The target is a bacterial metallopeptidase family protein.

Target sequence: MVNLSQKEFDRMVHLAIRRIPEAIRKQLHNIIITVQRRPSRKLLAELDLPADEPLLGIFQGTPLTERSATVPPLYPDTIFLFQEPLEAMCANLEELQLEIEITVVHEVAHYLGMGEAELAALGYE

Starting nanobody (numbered sequentially, like the target): QVQLQESGGGLVQPGGSLRLSCAASGSGIGLFSAGWYRQPPGKQREWVATITVLHGTAYADSVKGRFAISRDNAKNTVYLQMNDLKPEDTAVYYCNAHLFPPSSWGQGTQVTVSS

This is the structural model for those sequences.
Amino acid sequence: MVNLSQKEFDRMVHLAIRRIPEAIRKQLHNIIITVQRRPSRKLLAELDLPADEPLLGIFQGTPLTERSATVPPLYPDTIFLFQEPLEAMCANLEELQLEIEITVVHEVAHYLGMGEAELAALGYE
Amino acid sequence: QVQLQESGGGLVQPGGSLRLSCAASGSGIGLFSAGWYRQPPGKQREWVATITVLHGTAYADSVKGRFAISRDNAKNTVYLQMNDLKPEDTAVYYCNAHLFPPSSWGQGTQVTVSS
């Protein structure tokens, strides 16, 4: 079972982000990436998910299609990564790095409205 | 938008097996983690199993060793193989994927385990 300190996990996140293709990675300078130990019960309830759901990550913020030119967003766009579920789904550090990479790519796709074909062209199928 | 449809439920005797299917239309299911959930009679919906994009799996304690989640991205389908079924497994079973935006729940598929 993978079990990293918070500092070690944060470093793994940075390594995973560097593997993301530039076309996607450039979007991350506008997005905060933050790590929490596990998803809160409040978040899971807001998503209509059971309290024991092993949620790996989630995007919170204002999608690009809902932005106003004259009213700034109330909160910065943020990708949350949940350390405990991510570690539990992985057998080793190589798998963890890749799972983090894919989770971040997934949440960026949400932010951009990317479809399957665009992700497949970048190597995420 | 991805739309999900559950199937494969039915009436089965204790100890029996069923395989549930979750067919996705629209986007490919291979882009998303997917899960199975169930709502027993008179109880809240509970998590059963999850499969990640990289085929990592996790199971609720009550079903470990008896249920297996799998995915076939070519068929755009997620499966739940249920073995050694018990009366406690009686529920409406739902699938869900962590879609963008998050999907709503479908009607589910009824599984009834009784002698």

All structures and outcomes here come from a structure prediction model, and real binding may differ.

The first variant was T57F/P102L. Binder T57 in CDR2 grazed the target's M89, while P102 in CDR3 had no consistent contact. Predicted binding was far weaker, and the model could not place the nanobody reliably. Losing a proline may have loosened CDR3, but the two changes could not be separated.

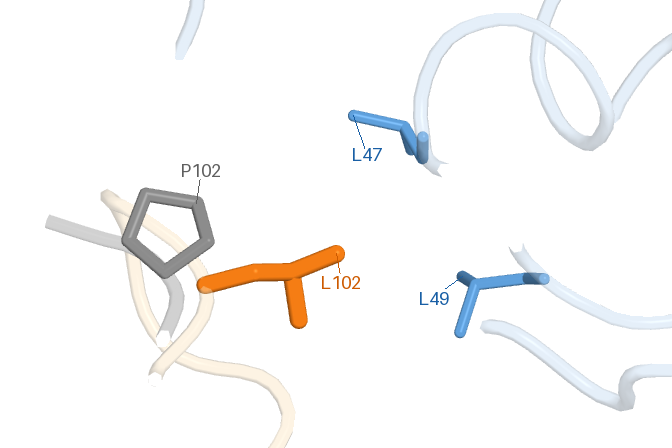
P102L near target L47 and L49, with the old side chain gray, the new one orange and target residues blue. Only one of the repeated predictions is pictured each time, with dashes for its possible hydrogen bonds; the discussion ignores those that don't recur across predictions.

L31I/P101R/P102R replaced two CDR3 prolines without stable contacts, along with L31 in CDR1, which lay against target E116 and L119 and hydrogen-bonded through its backbone to H106. It ranked far worse, with no dependable pose. Both variants lacking P102 had now fared badly, hinting that it helped shape the loop.

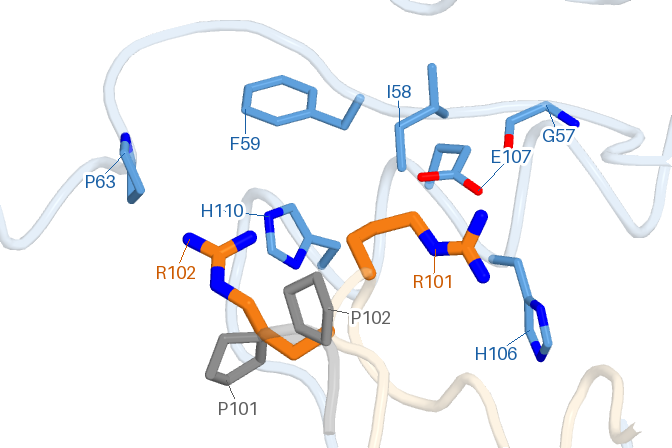
P101R and P102R overlaid on the template's pose, near target F59, H106, E107 and H110.

Next came F32Y/G56S/N96D. F32 had rested on target H106, while G56 and N96 only brushed target M89 and L49, respectively. The predicted effect was negative, and the binding mode became too uncertain to single out a cause.

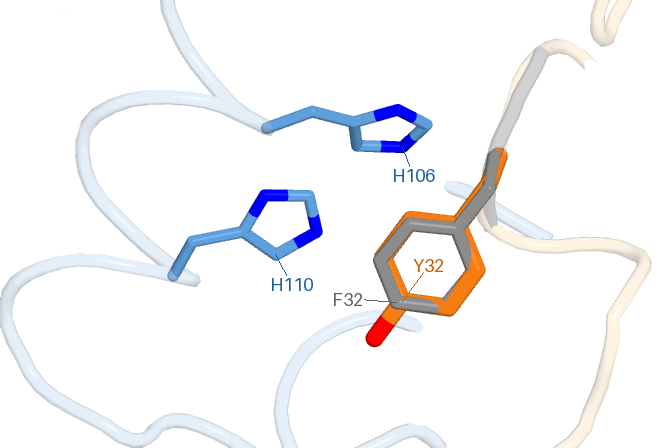
F32Y beside target H106 and H110.

In S27K/T52F, the old serine had skimmed target E116, and the threonine had sat against M89 and E99. Predicted binding fell sharply. No reliable complex emerged, possibly because a phenyl ring was too bulky for the space T52 had occupied.

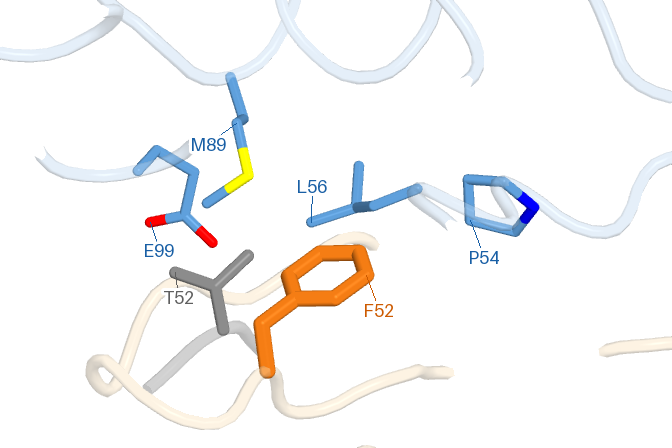
T52F among target P54, L56, M89 and E99.

F32I/H98N/F100L changed the residues lying on target H106, L55 and H110, respectively. It ranked about level with the template, still the starting design, and was not kept. I32 and L100 held the histidine contacts, suggesting that neither required an aromatic ring. However, N98 left L55 and the pose shifted, costing G28 and L31 their backbone hydrogen bonds and L31 its packing on target E116.

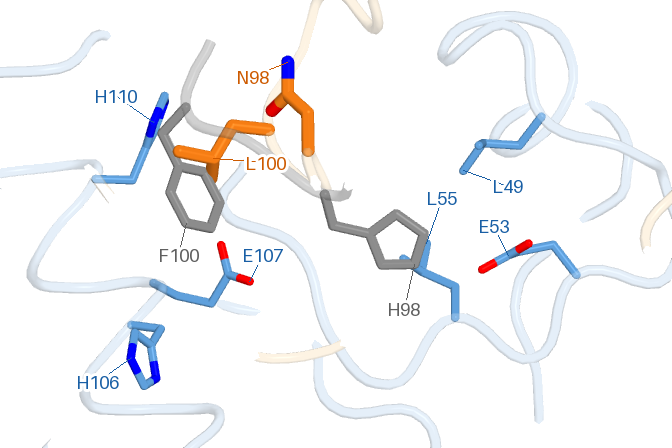
F100L and H98N with target L55, H106 and H110.

G30Y/N96D altered two residues at the fringe, G30 by target E125 and N96 by target L49. The predicted effect was strongly negative, with no trustworthy placement. Tyrosine may have strained a loop built around glycine, although N96D was also now common to two losing variants.

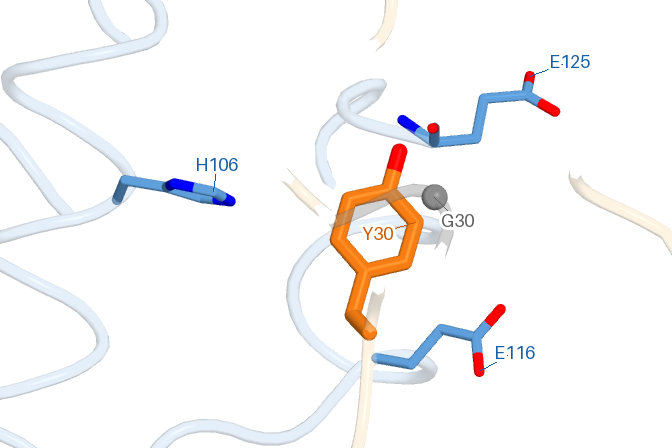
G30Y overlaid on the template's pose, near target H106, E116 and E125.

G30P/L54F changed the same glycine plus L54 in CDR2, which nestled against target L98, E99 and I102. This ranked worse. P30 packed on target E125 and F54 kept L98 and I102, but the E99 contact disappeared, as did the G28 and L31 backbone hydrogen bonds and L31's packing on E116. Proline may have distorted CDR1, or the larger ring may have nudged the binder aside.

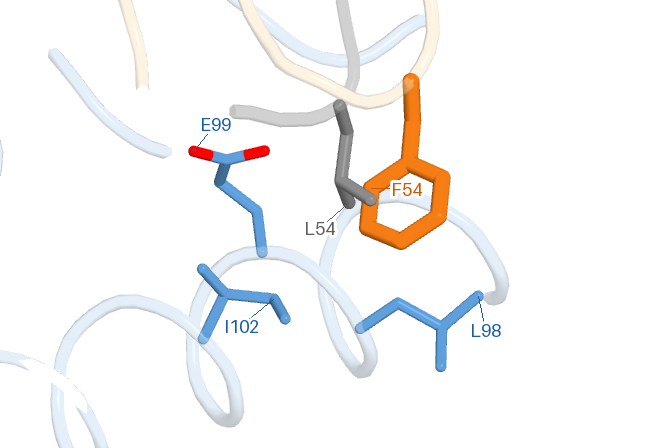
L54F against target L98, E99 and I102.

A58W/H98Y put larger rings where alanine had touched target M89 and histidine had touched L55. Predicted binding was much weaker. The model found no convincing arrangement, so crowding at either site was only a plausible explanation.

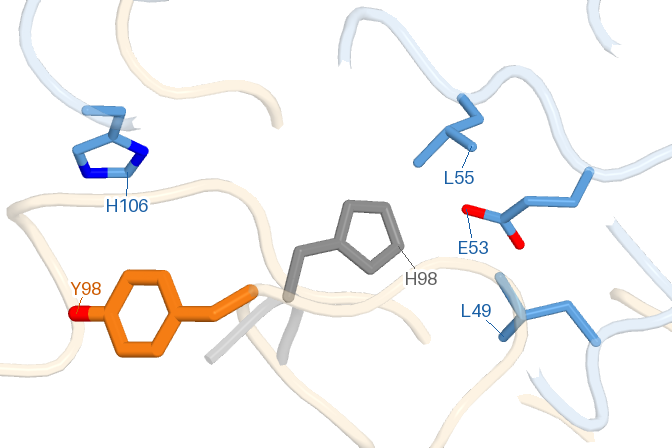
H98Y overlaid on the template's pose, near target L49, E53 and L55.

L54F/H98F revisited the leucine on target L98, E99 and I102 and the histidine on L55. The variant ranked far worse and had no well-defined pose. Phenylalanine at 54 and a six-membered ring at 98 had each now appeared in two losses, suggesting a poor fit, though neither was tested alone.

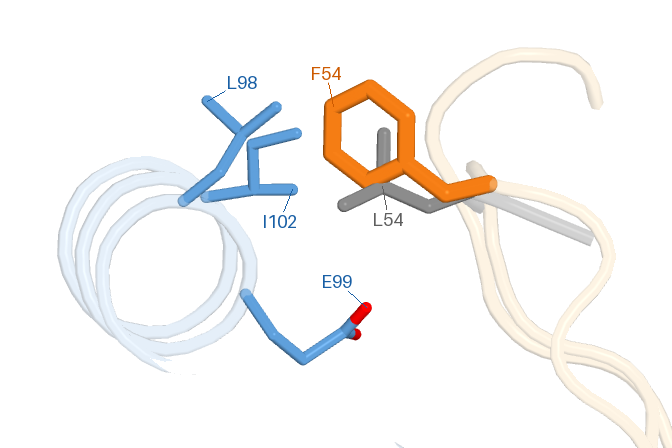
L54F overlaid on the template's pose, with target L98, E99 and I102.

With T52Y/F100L, the contacts at stake were T52's with target M89 and E99 and F100's with H110. The predicted effect was negative, and the placement was unreliable. Since L100 had been tolerated in another combination, a large ring at 52 was the likelier problem.

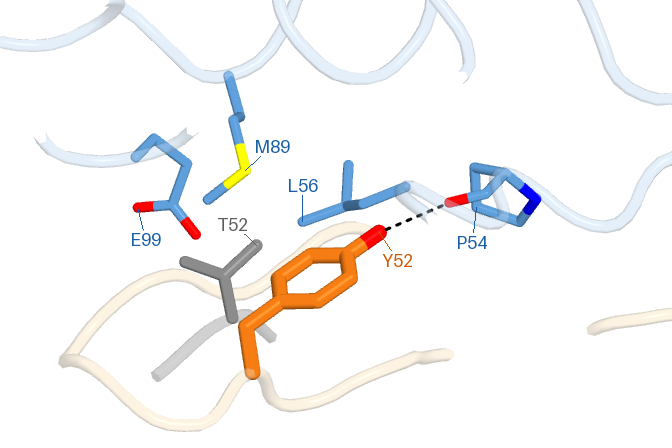
T52Y among target P54, L56, M89 and E99.

L31E/F100P swapped the leucine by target H106, E116 and L119 and the phenylalanine on H110. Predicted binding was essentially unchanged, so the template stayed. P100 still lay on H110. E31 kept the backbone bond to H106 and reached target E125, but it left L119 and put its negative charge near E116, which may have offset any gain.

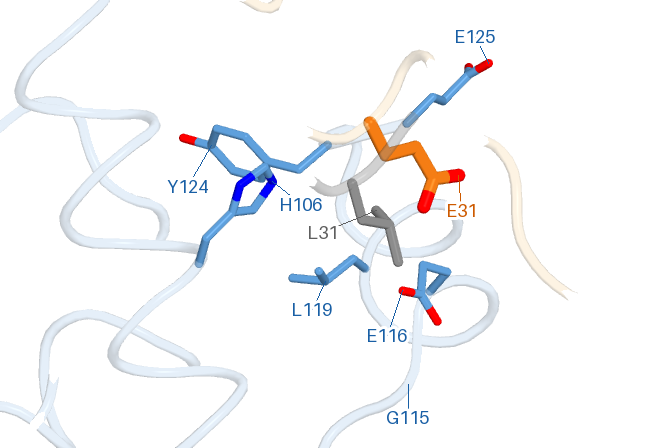
L31E near target H106, E116, L119 and E125.

L31Y/G56D/F100Y changed those two sites again, along with the glycine at the edge of target M89. It ranked worse, with no pose clear enough to interpret. The added hydroxyls and charge may have lacked partners to repay the cost of shedding water.

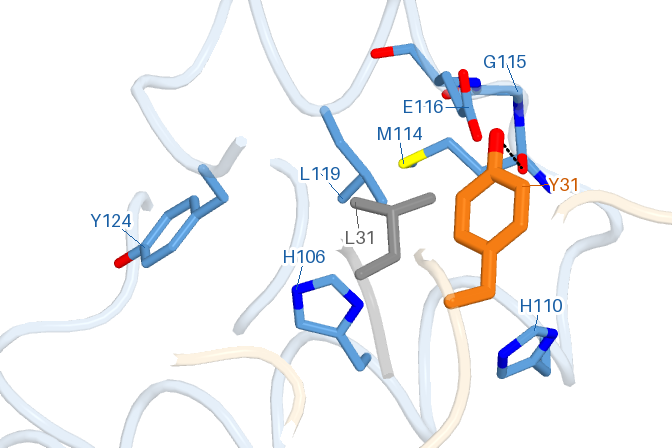
L31Y with target H106, E116 and L119.

In S27T/T50V/F100D, S27 had been marginally in touch with target E116, T50 similarly with E53, P54 and M89, and F100 had leaned on H110. Predicted binding weakened greatly. The model could not settle on a complex, leaving the cause unexplained.

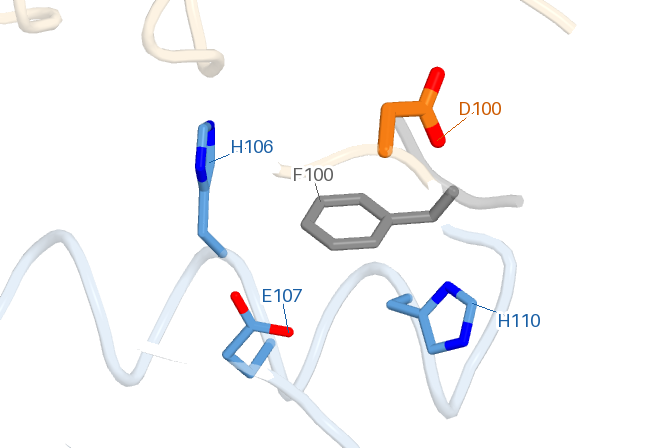
F100D overlaid on the template's pose, near target H106, E107 and H110.

G56S/A58L enlarged two small CDR2 residues by target M89, which G56 had grazed and A58 had packed against. The predicted effect was positive, and this became the template. S56 now packed on M89, while L58 spanned target P54, A88 and M89. Covering this nonpolar patch apparently outweighed losing binder R45's salt bridge to target D48 and W47's contact with P50. G56S was evidently not harmful in every context.

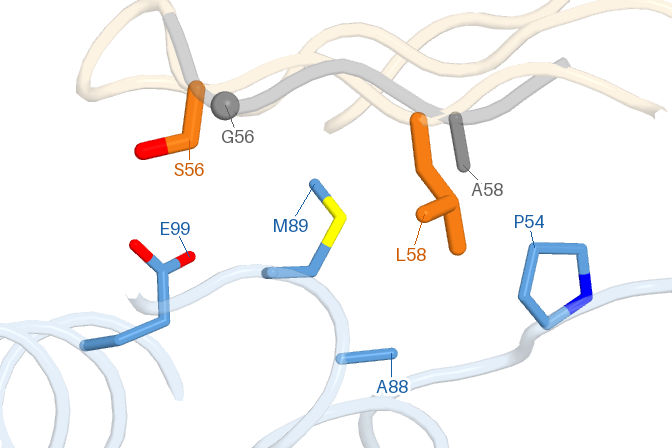
A58L and G56S with target P54, A88 and M89.

L31F/H98K was built on that template, where L31 touched target G115, E116 and L119 and hydrogen-bonded to H106, and H98 rested on L55. It ranked better, and both changes were carried forward. F31 packed against H106 and L119, while K98 only skimmed L55. The ring may have suited that site, and lysine may have complemented the acidic target loop around E53, although no salt bridge appeared.

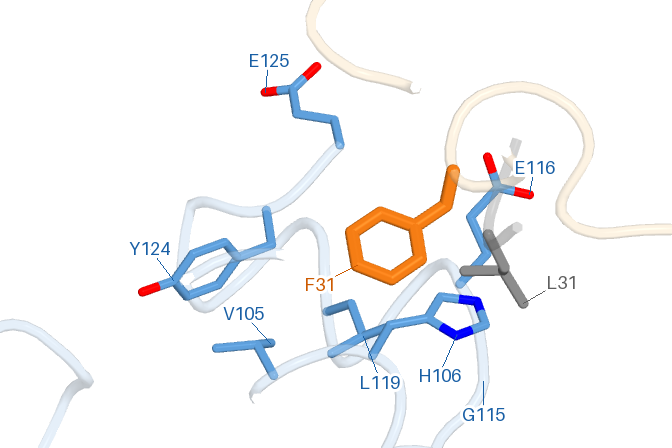
L31F among target H106, E116 and L119.

F32Y/T52S/F100E changed F32 on target H106, T52 on M89 and E99, and F100 on H110. Predicted binding was stronger, making this the new template. S52 kept M89 and hydrogen-bonded to E99, E100 both packed on and hydrogen-bonded to H110, and binder S103 gained a hydrogen bond to the backbone of target L47. Y32 hardly touched H106, so the new polar contacts were the likelier source of the gain. Glutamate may reach H110 better than the shorter aspartate tried earlier.

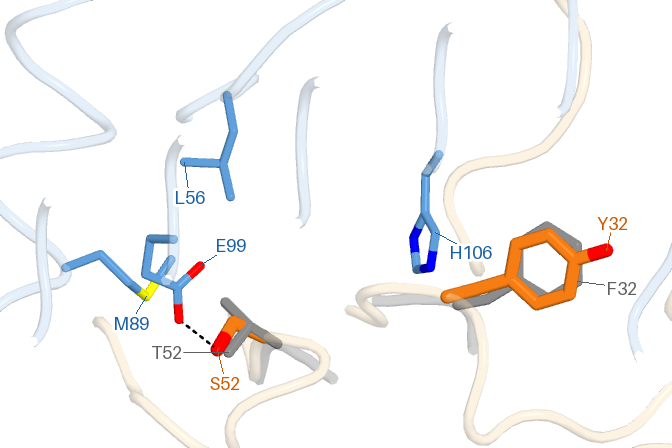
T52S and F32Y with target M89, E99 and H106.

L99F/P101S replaced a leucine without a steady partner and a proline that by now lay on target L47. The predicted effect was about neutral, and the changes were dropped. F99 just reached target H110, S101 largely let go of L47, and E100 lost its hydrogen bond to H110. The contacts did not explain why these losses cost so little.

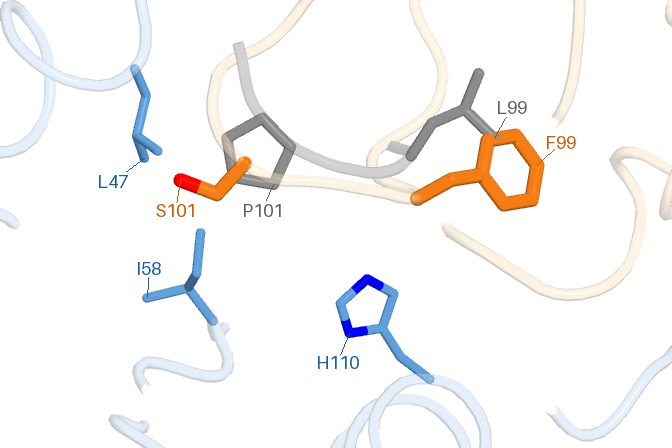
P101S and L99F near target L47, I58 and H110.

A34V/S103F changed an alanine with no lasting target contact and a serine that bonded to the backbone of target L47 through both its backbone and side chain. The ranking barely moved, and the template was retained. V34 stayed clear of the target, while F103 traded those bonds for packing on L47 and L49. Binder K98 also reached L49, but E100 came near the like charge of target E66, so gains and losses may have cancelled.

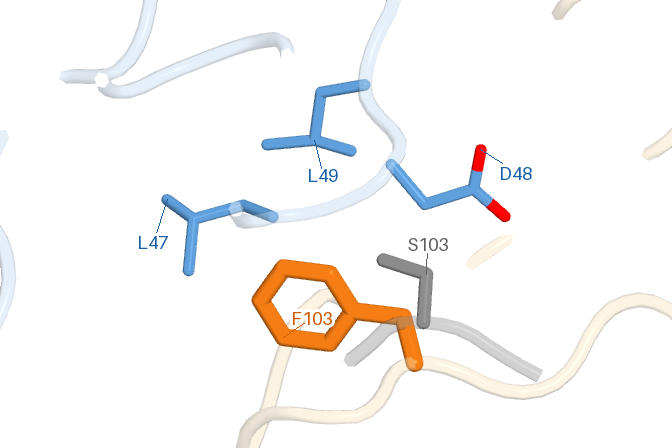
S103F beside target L47, D48 and L49.

The best design overall carried L31F/F32Y/T52S/G56S/A58L/H98K/F100E. It ranked far better than the start and had a confidently predicted interface.

Its sequence: QVQLQESGGGLVQPGGSLRLSCAASGSGIGFYSAGWYRQPPGKQREWVATISVLHSTLYADSVKGRFAISRDNAKNTVYLQMNDLKPEDTAVYYCNAKLEPPSSWGQGTQVTVSS

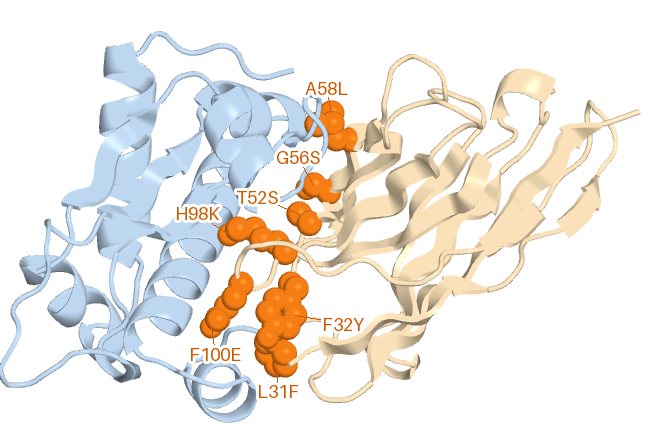
The final complex, with the target pale blue, the binder pale orange and side chains that differ from the start as orange spheres.

For this target, the predictions favored a CDR2 that fitted closely against the helices. That meant leucine at binder position 58 over target P54, A88 and M89, serines at 52 and 56 against M89 (with S52 also bonding to E99), and aliphatic V53 and L54 on the surface around I102. In CDR1 they favored phenylalanine at 31, which in the final model packed on target E116 and L119, with backbone hydrogen bonds from G28 to E116 and from F31 to H106.

In CDR3, the favored design had lysine at 98 by target L55, glutamate at 100 on H110, and P101, P102 and S103 along L47. The unchanged framework residues Y37, W47 and W105 held the target loop from D48 to P54 through aromatic packing and hydrogen bonds.

The predictions argued against phenylalanine or tyrosine at binder positions 52 and 98, phenylalanine at 54, aspartate at 96, and replacing G30 or P102. Every variant combined several changes, so these are patterns across variants and not isolated effects.